Designing a nanobody against bovine spermadhesin-1

The site on bovine spermadhesin-1 posed a problem of mixed chemistry. Its strands and neighboring loops exposed aromatic and aliphatic side chains right beside charged and polar ones, so a nanobody had to cover greasy patches without leaving polar groups short of partners. All structures and binding outcomes here were computed predictions, and none was measured experimentally.

Target sequence: MDWLPRNTNCGGILKEESGVIATYYGPKTNCVWTIQMPPEYHVRVSIQYLQLNCNKESLEIIDGLPGSPVLGKICEGSLMDYRSSGSIMTVKYIREPEHPASFYEVLYFQDPQA

Starting nanobody, numbered sequentially along the chain: EVQLVESGGGLVQPGGSLRLSCAASGFNINYTFMSWVRQAPGKGLEWVATILQVVNKTDYVDSVKGRFTISRDNAKKSLYLQMNSLRAEDTAVYYCARTFYSLPLRAYRGQGTLVTVSS

Modelled complex:
């Protein structure tokens, strides 16, 4: 399946109406993706399953630009779903330098008003 | 709590039709890869079909293309598999599953529903 653009670089600005943030396996330990949708839309993030090493790694889901309120700081769980209040959402992955990156797959979508 | 409950399995003759249902609760099925996987007697899991509703995309394993249709009803939070022109080789336990984009067989599935295609 190649339905969604796949983002495997450490961070960046994401403007596709949908896509996948997937594990960056390179040396950087702090990756920040800022998802920017047109102003009339919200951002929805969906994580099917997550099992990071909770002592060494985390994901943050941030309602807006970096520094905005955190919707969740997570390391494990299933069927996690987040919706931004505006048109921007940030996903931040952090790991300790000596811990290899675990598998993660974060889907994001343009979300019209209900 | 997240739950997936399959139903609609049964005994059917070759060439017949059957519609499987999956009641999903505890999550938004529109923003999840929802799949049907099956396990024939004595075999491993086989991916059958996947839908990602928010982008209006579906895909099927080649052996069922043109015969099976995956769909959903958002109001009822349900996933369906319409199976037409059934063959003996479609005999399996069918599971409704949530799957990864990259790993369609690495799934969280329900208890399954048995489909037997036999004369």
């Amino acid at each position: 399946m190649d339905w969604l653009p796949r983002n495997t670089n450490c961070g960046g600005i994401l403007k596709e109406e949908s896509g996948v943030i997937a594990t960056y396996y390179g040396p950087k330990t702090n990756c920040v993706w800022t998802i920017q949708m047109p102003p009339e839309y919200h951002v929805r993030v969906s994580i099917q399953y997550l099992q990071l090493n909770c002592n060494k790694e985390s994901l943050e889901i941030i309602d807006g630009l970096p520094g905005s309120p955190v919707l969740g700081k997570i390391c494990e769980g299933s069927l996690m779903d987040y919706r931004s209040s505006g048109s921007i959402m940030t996903v931040k992955y952090i790991r300790e330098p000596e811990h290899p990156a675990s598998f993660y797959e974060v889907l994001y979508f343009q979300d019209p008003q209900a | 709590e997240v739950q997936l409950v399959e139903s609609g399995g049964g005994l059917v003759q070759p060439g017949g039709s059957l519609r499987l249902s999956c009641a999903a609760s505890g999550f938004n099925i529109n923003y999840t890869f929802m799949s049907w996987v099956r396990q024939a007697p004595g075999k491993g899991l086989e991916w059958v079909a996947t839908i990602l509703q928010v982008v209006n995309k579906t895909d099927y394993v080649d052996s069922v293309k043109g015969r099976f249709t995956i769909s959903r009803d958002n109001a009822k939070k349900s996933l369906y598999l319409q199976m037409n022109s059934l063959r003996a080789e479609d005999t399996a336990v069918y599971y409704c599953a949530r799957t990864f984009y990259s790993l369609p067989l690495r799934a969280y599935r329900g208890q399954g529903t048995l489909v037997t295609v036999s004369s």

In the starting model, the binder's CDR1 lay against target R44, S46, Q48 and F109, while CDR2 gathered around target W3, L4 and F109. CDR3 reached the target's N-terminus, along with its Y49, L79, F103 and E105.

The first mutant was Y31->F + A107->V. Binder Y31 had rested on target R44 and F109, with a backbone hydrogen bond to S46, whereas binder A107 had no lasting contact. Predicted binding was about the same, so the start remained the running best. F31 reproduced the tyrosine's contacts and V107 found no steady partner, suggesting that the hydroxyl at position 31 contributed little.

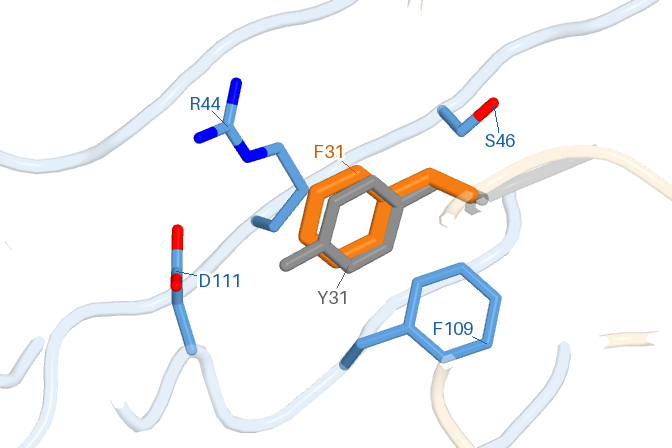
Y31->F is shown with the old side chain in gray, the new one in orange, and target R44, S46, F109 and D111 in blue. Throughout, dashed lines are the polar contacts of just the one model drawn; the text goes by what most predictions agree on, which may be fewer bonds.

Y31->F + T32->V paired the same ring substitution with a change at binder T32, which had touched target Q48. The computed effect was neutral, and neither was kept. F31 again held the original contacts, and V32 still met Q48. Valine and threonine are similar in size and branching, which probably made them interchangeable here.

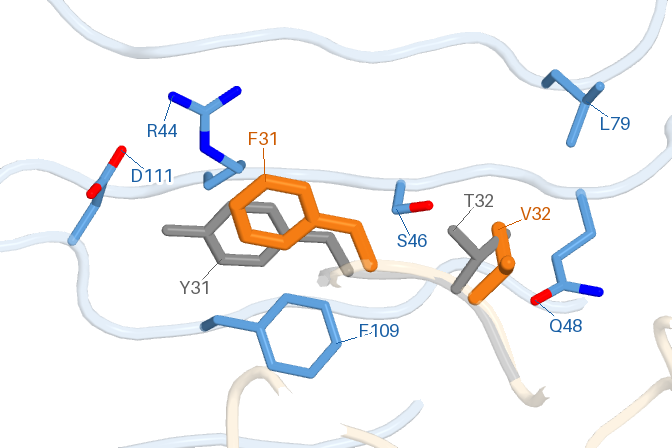
Y31->F + T32->V is shown with target R44, S46, Q48, L79 and F109.

In Y31->F + R98->V, the accompanying substitution was in CDR3, where binder R98 had leaned on target L79. This gave a predicted gain, and the pair became the running best. V98 kept the L79 contact, and binder S102 replaced F100 against target F103. A compact hydrocarbon plausibly suited the leucine better than a long, charged side chain did. The earlier neutral mutants containing F31 pointed toward position 98, although V98 was not tested alone.

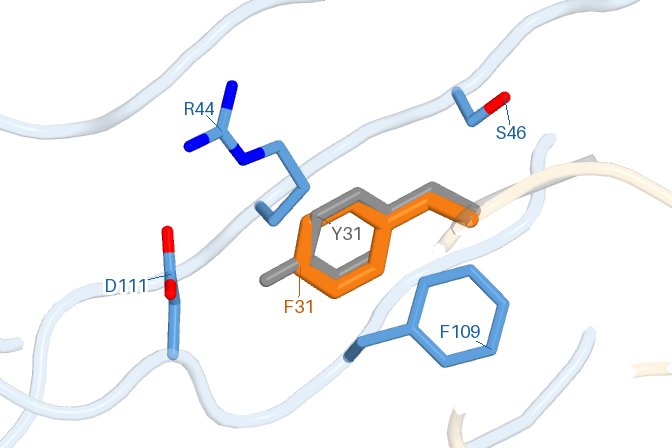
Y31->F is shown beside target R44, S46, F109 and D111.

S102->H replaced a CDR3 serine that had touched target F103 and hydrogen-bonded to target E105 through both backbone and side chain. The prediction was a probable loss, and serine stayed. H102 made no steady contact, and binder L103 also came away from target F103. Histidine may have unsettled this stretch of the loop.

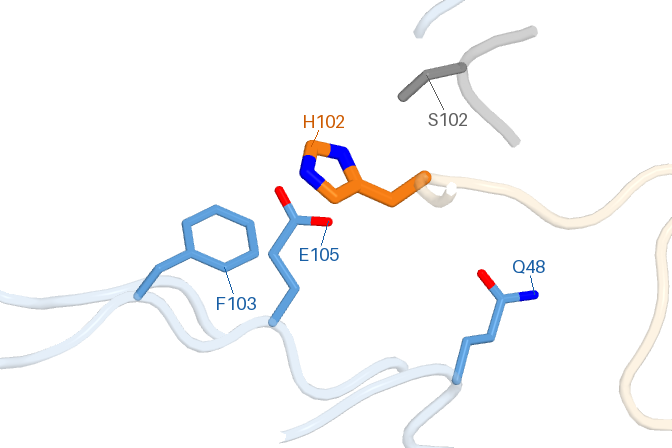
S102->H is shown near target Q48, F103 and E105, with the old binder laid onto the new pose.

R106->N changed a CDR3 arginine that had only grazed target Y49. It was predicted to improve binding and was carried forward. N106 had no stable partner, and binder S102 lost its contact with target F103, so the contacts did not explain the gain. An effect on loop shape or charge was possible.

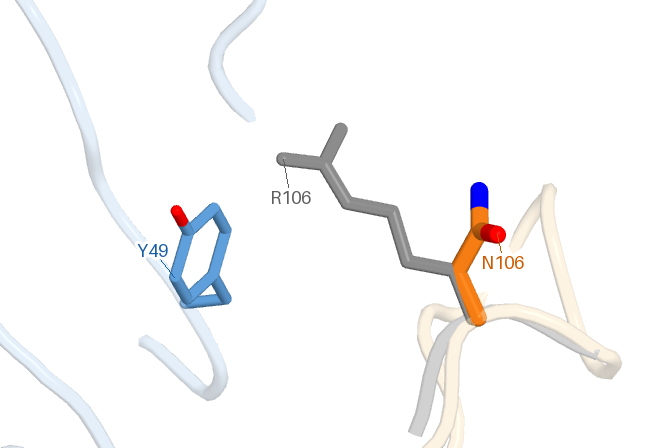
R106->N is shown with target Y49.

N30->R + T58->I altered two peripheral binder residues: N30 in CDR1 had no regular contact, and T58 in CDR2 just brushed target W3. Predicted binding hardly moved, and the pair was dropped. Despite small packing shifts elsewhere, the new side chains stayed as peripheral as the old, which probably accounted for the tolerance.

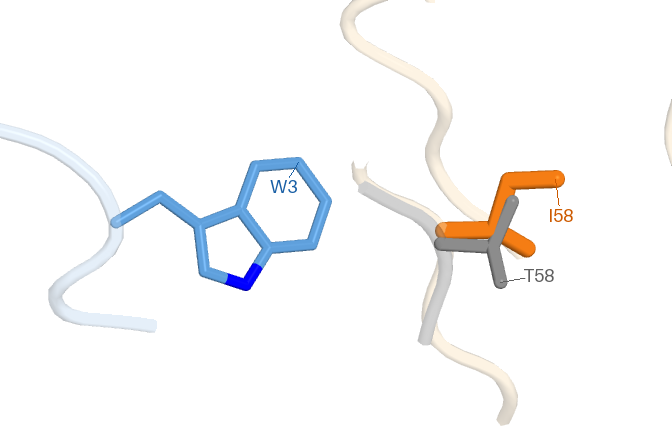
T58->I is shown with target W3.

V55->N + D59->F fell within CDR2, where binder V55 had lightly touched target L4 and S18, and binder D59 had lain against target W3. The result was a large predicted loss, and both were discarded. The complex could not be placed reliably, leaving no new contacts to interpret. Added polarity near L4 or added bulk near W3 could have been responsible.

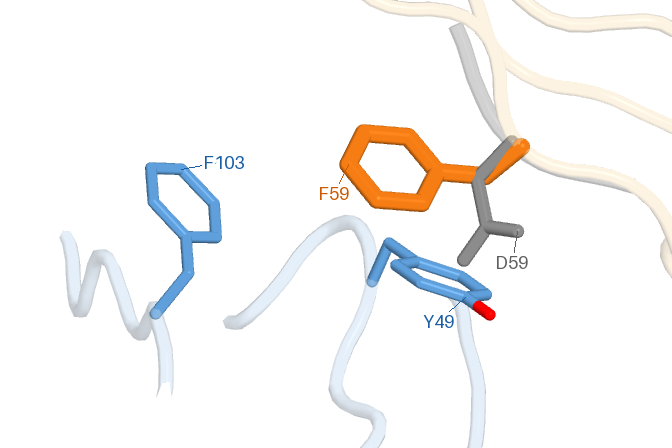
D59->F is shown with target Y49 and F103, with the old binder superimposed on the new pose.

F31->Y + S102->G restored the binder's hydroxyl near target R44 and F109 and removed the serine side chain that had bonded to target E105. The combination was computed to be neutral and was not retained. Y31 kept the ring contacts, while G102 only skimmed target F103 and E105. Binder Y101 lost its hold on target L4 and V20, but new contacts, including a hydrogen bond from binder Y108 to target S78, may have compensated.

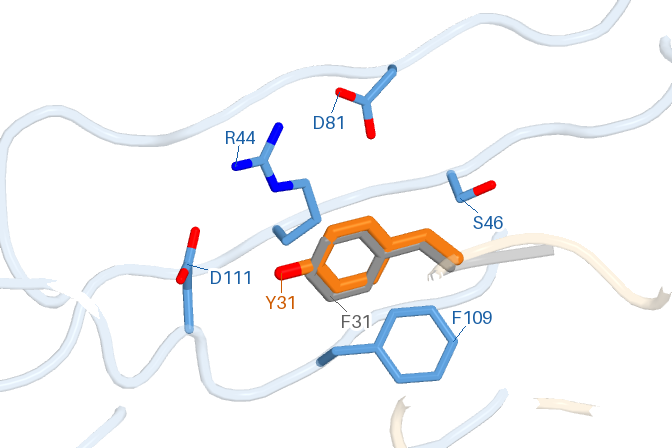
F31->Y is shown among target R44, S46, D81, F109 and D111.

A107->V was then tried alone, at a CDR3 alanine without a steady target partner. It made no appreciable difference to predicted binding, so alanine remained. V107 reached target Y49 and binder Y108 bonded to target S78, while binder T50 lost target M1. The added contacts apparently brought no net benefit.

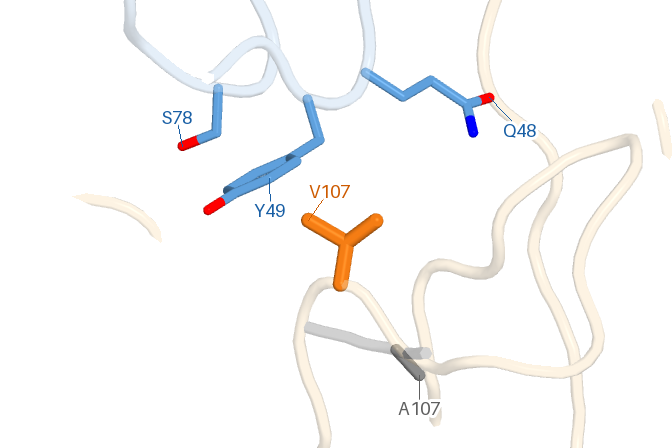
A107->V is shown near target Q48, Y49 and S78.

F31->T + T58->Y removed the binder ring that had covered target R44 and F109, and enlarged a residue at the fringe of target W3. The pair was predicted to impair binding and was set aside. T31 kept its contacts with target S46 and F109 and gained a hydrogen bond to D81, but lost R44. Y58 stayed marginal, and binder D59 and T50 lost target W3 and M1, respectively. The new polar bond may have been poor compensation for the ring, though disturbance of CDR2 could also have contributed.

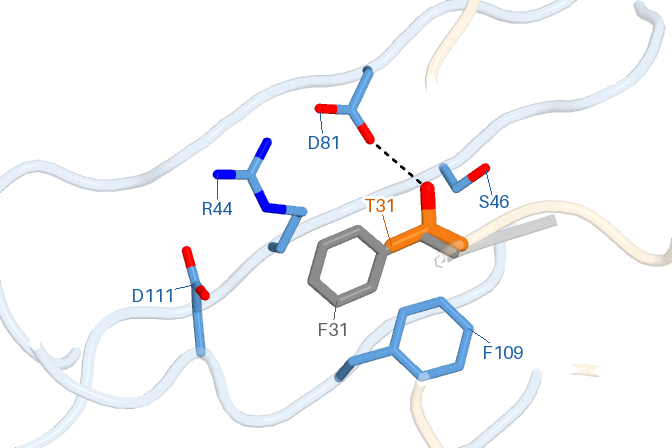
F31->T is shown with target R44, S46, D81, F109 and D111.

T58->I + V98->R changed the same fringe residue and returned arginine to where binder V98 had been touching target Q48 and L79. This was computed to be strongly unfavorable, and the running best stood. R98 still met L79 and even hydrogen-bonded to the Q48 backbone, while I58 remained at the edge of target W3. Since I58 had been tolerated in another pair, arginine was the likelier cause, perhaps because partly burying its charge cost more than the bond repaid.

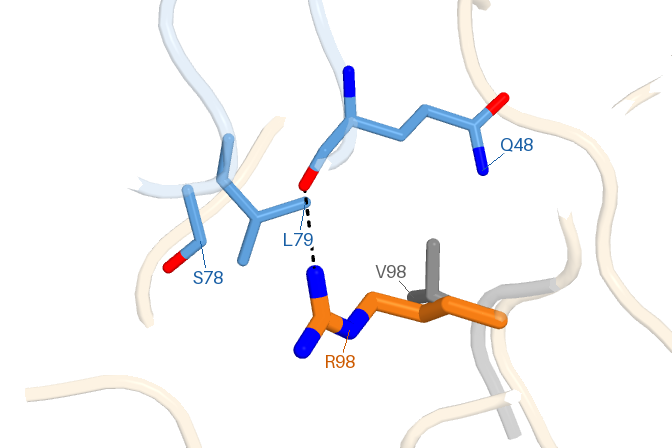
V98->R is shown beside target Q48, S78 and L79.

F31->E put a carboxylate where the binder's phenyl ring had rested on target R44 and F109. A large predicted loss followed, and F31 was kept. No dependable pose emerged, so there was no evidence for the salt bridge that R44 might seem to offer. Lost ring packing and repulsion from nearby target D81 and D111 were plausible reasons.

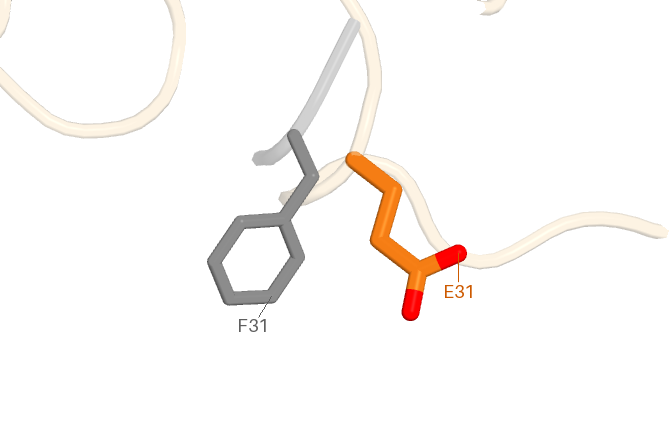
F31->E is shown with the old binder laid onto the new pose and no target residue close enough to draw.

T32->F enlarged a CDR1 residue whose partner had been target Q48. The substitution was computed to be favorable and joined the running best. F32 spanned target S46, Q48 and L79. Valine had reached only Q48 in an earlier neutral pair, so the benefit probably came from the ring's greater reach across the strands, beyond simply being nonpolar.

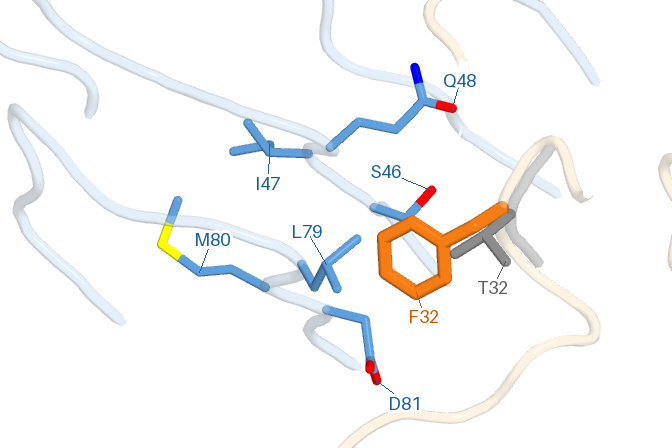
T32->F is shown with target S46, I47, Q48, L79, M80 and D81.

T50->W + S102->W introduced two tryptophans. Binder T50 had contacted target M1 and W3, and binder S102 had hydrogen-bonded to target E105. Predicted binding stayed level, and neither was adopted. W50 kept only M1, while W102 retained the backbone bond to E105 and lay against target R6. New packing may have offset the lost side-chain bond, and bulk alone seemed an unlikely explanation for the earlier histidine result.

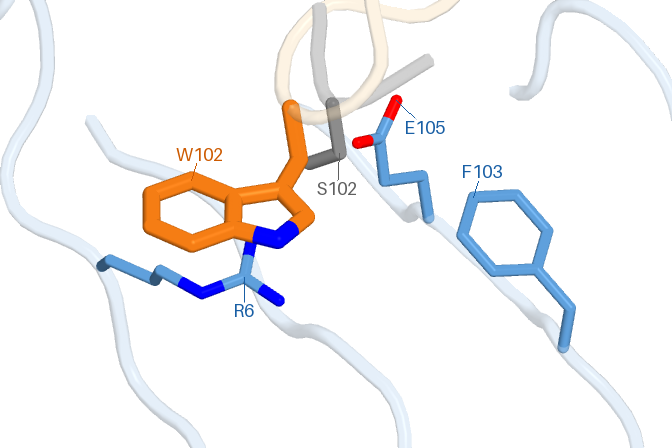
S102->W is shown near target R6, F103 and E105.

A107->V was tried again with F32 in place, where binder A107 had been in glancing contact with target Q48 and Y49. The predicted effect was negligible, leaving the running best unchanged. V107 made no lasting contact. CDR1 packed a little more widely, but binder Y101 and S102 lost their backbone bonds to target E105, possibly cancelling any benefit.

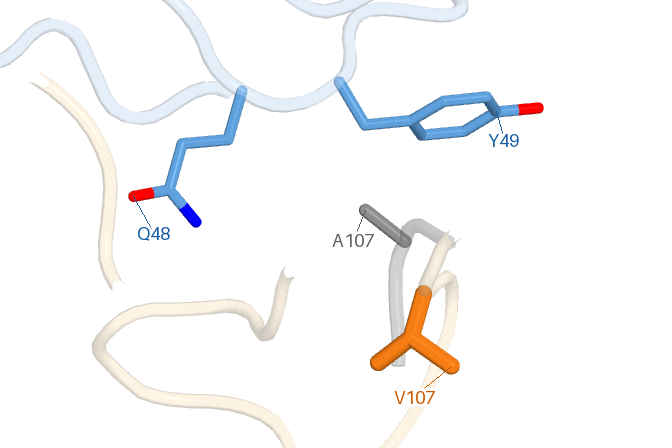
A107->V is shown with target Q48 and Y49.

N106->I + A107->V combined that substitution with one at binder N106, which had no steady target contact. Together they were predicted to improve binding and became the running best. I106 also lacked a steady partner, but V107 met target Y49 and binder F32 extended to target M80 and D81. Some contacts lapsed, including binder F31 with target F109. Because V107 alone had been neutral on this background, the gain appeared to require I106, either by itself or with valine, perhaps through a change in CDR3 shape.

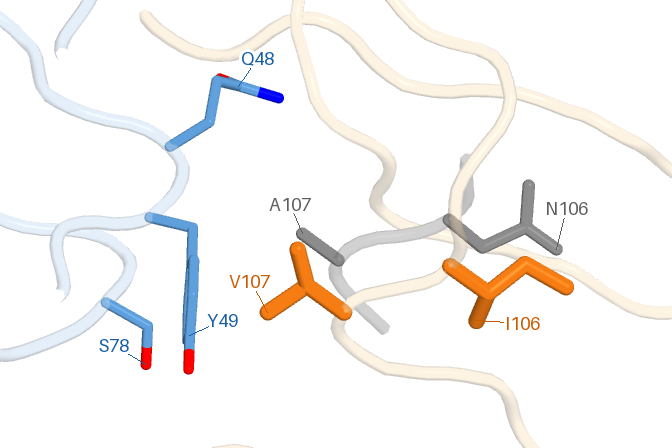
N106->I + A107->V is shown near target Q48, Y49 and S78.

That mutant was the best overall, with a large predicted gain over the start and a confidently modelled interface. It carried Y31->F + T32->F + R98->V + R106->I + A107->V.

Final sequence: EVQLVESGGGLVQPGGSLRLSCAASGFNINFFFMSWVRQAPGKGLEWVATILQVVNKTDYVDSVKGRFTISRDNAKKSLYLQMNSLRAEDTAVYYCAVTFYSLPLIVYRGQGTLVTVSS

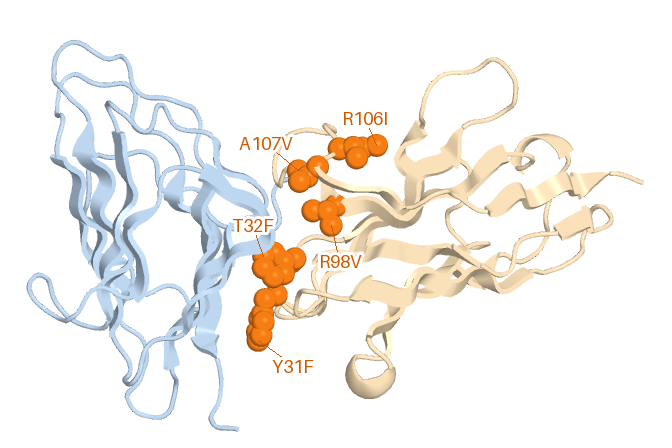
The whole final complex is shown with the target in pale blue, the binder in pale orange, and side chains that differ from the start as orange spheres.

For this target, the predictions favored aromatic rings at binder positions 31 and 32: phenylalanine or tyrosine at 31 against target R44, and phenylalanine at 32 across target S46, Q48 and L79 to D81. They also favored a compact nonpolar residue at binder 98, beside target L79. Isoleucine at binder 106 with valine at 107 was preferred too, for reasons that seemed partly indirect.

The rest of the modelled interface came from retained residues. Binder F33 and CDR2 surrounded target W3, with the aliphatic binder L52, V54 and V55 covering target F109. Binder Y101 hydrogen-bonded to the target's N-terminal backbone, binder S102 engaged target E105, and binder F100 and L103 covered target F103. Most of these were never varied, although position 102 tolerated glycine and tryptophan in paired mutants.

On the binder, the predictions argued against glutamate at 31, probably against arginine at 98 and histidine at 102, and against the pairs V55->N + D59->F and F31->T + T58->Y. Over the target's strands, they generally favored well-fitted, uncharged packing above an extra hydrogen bond.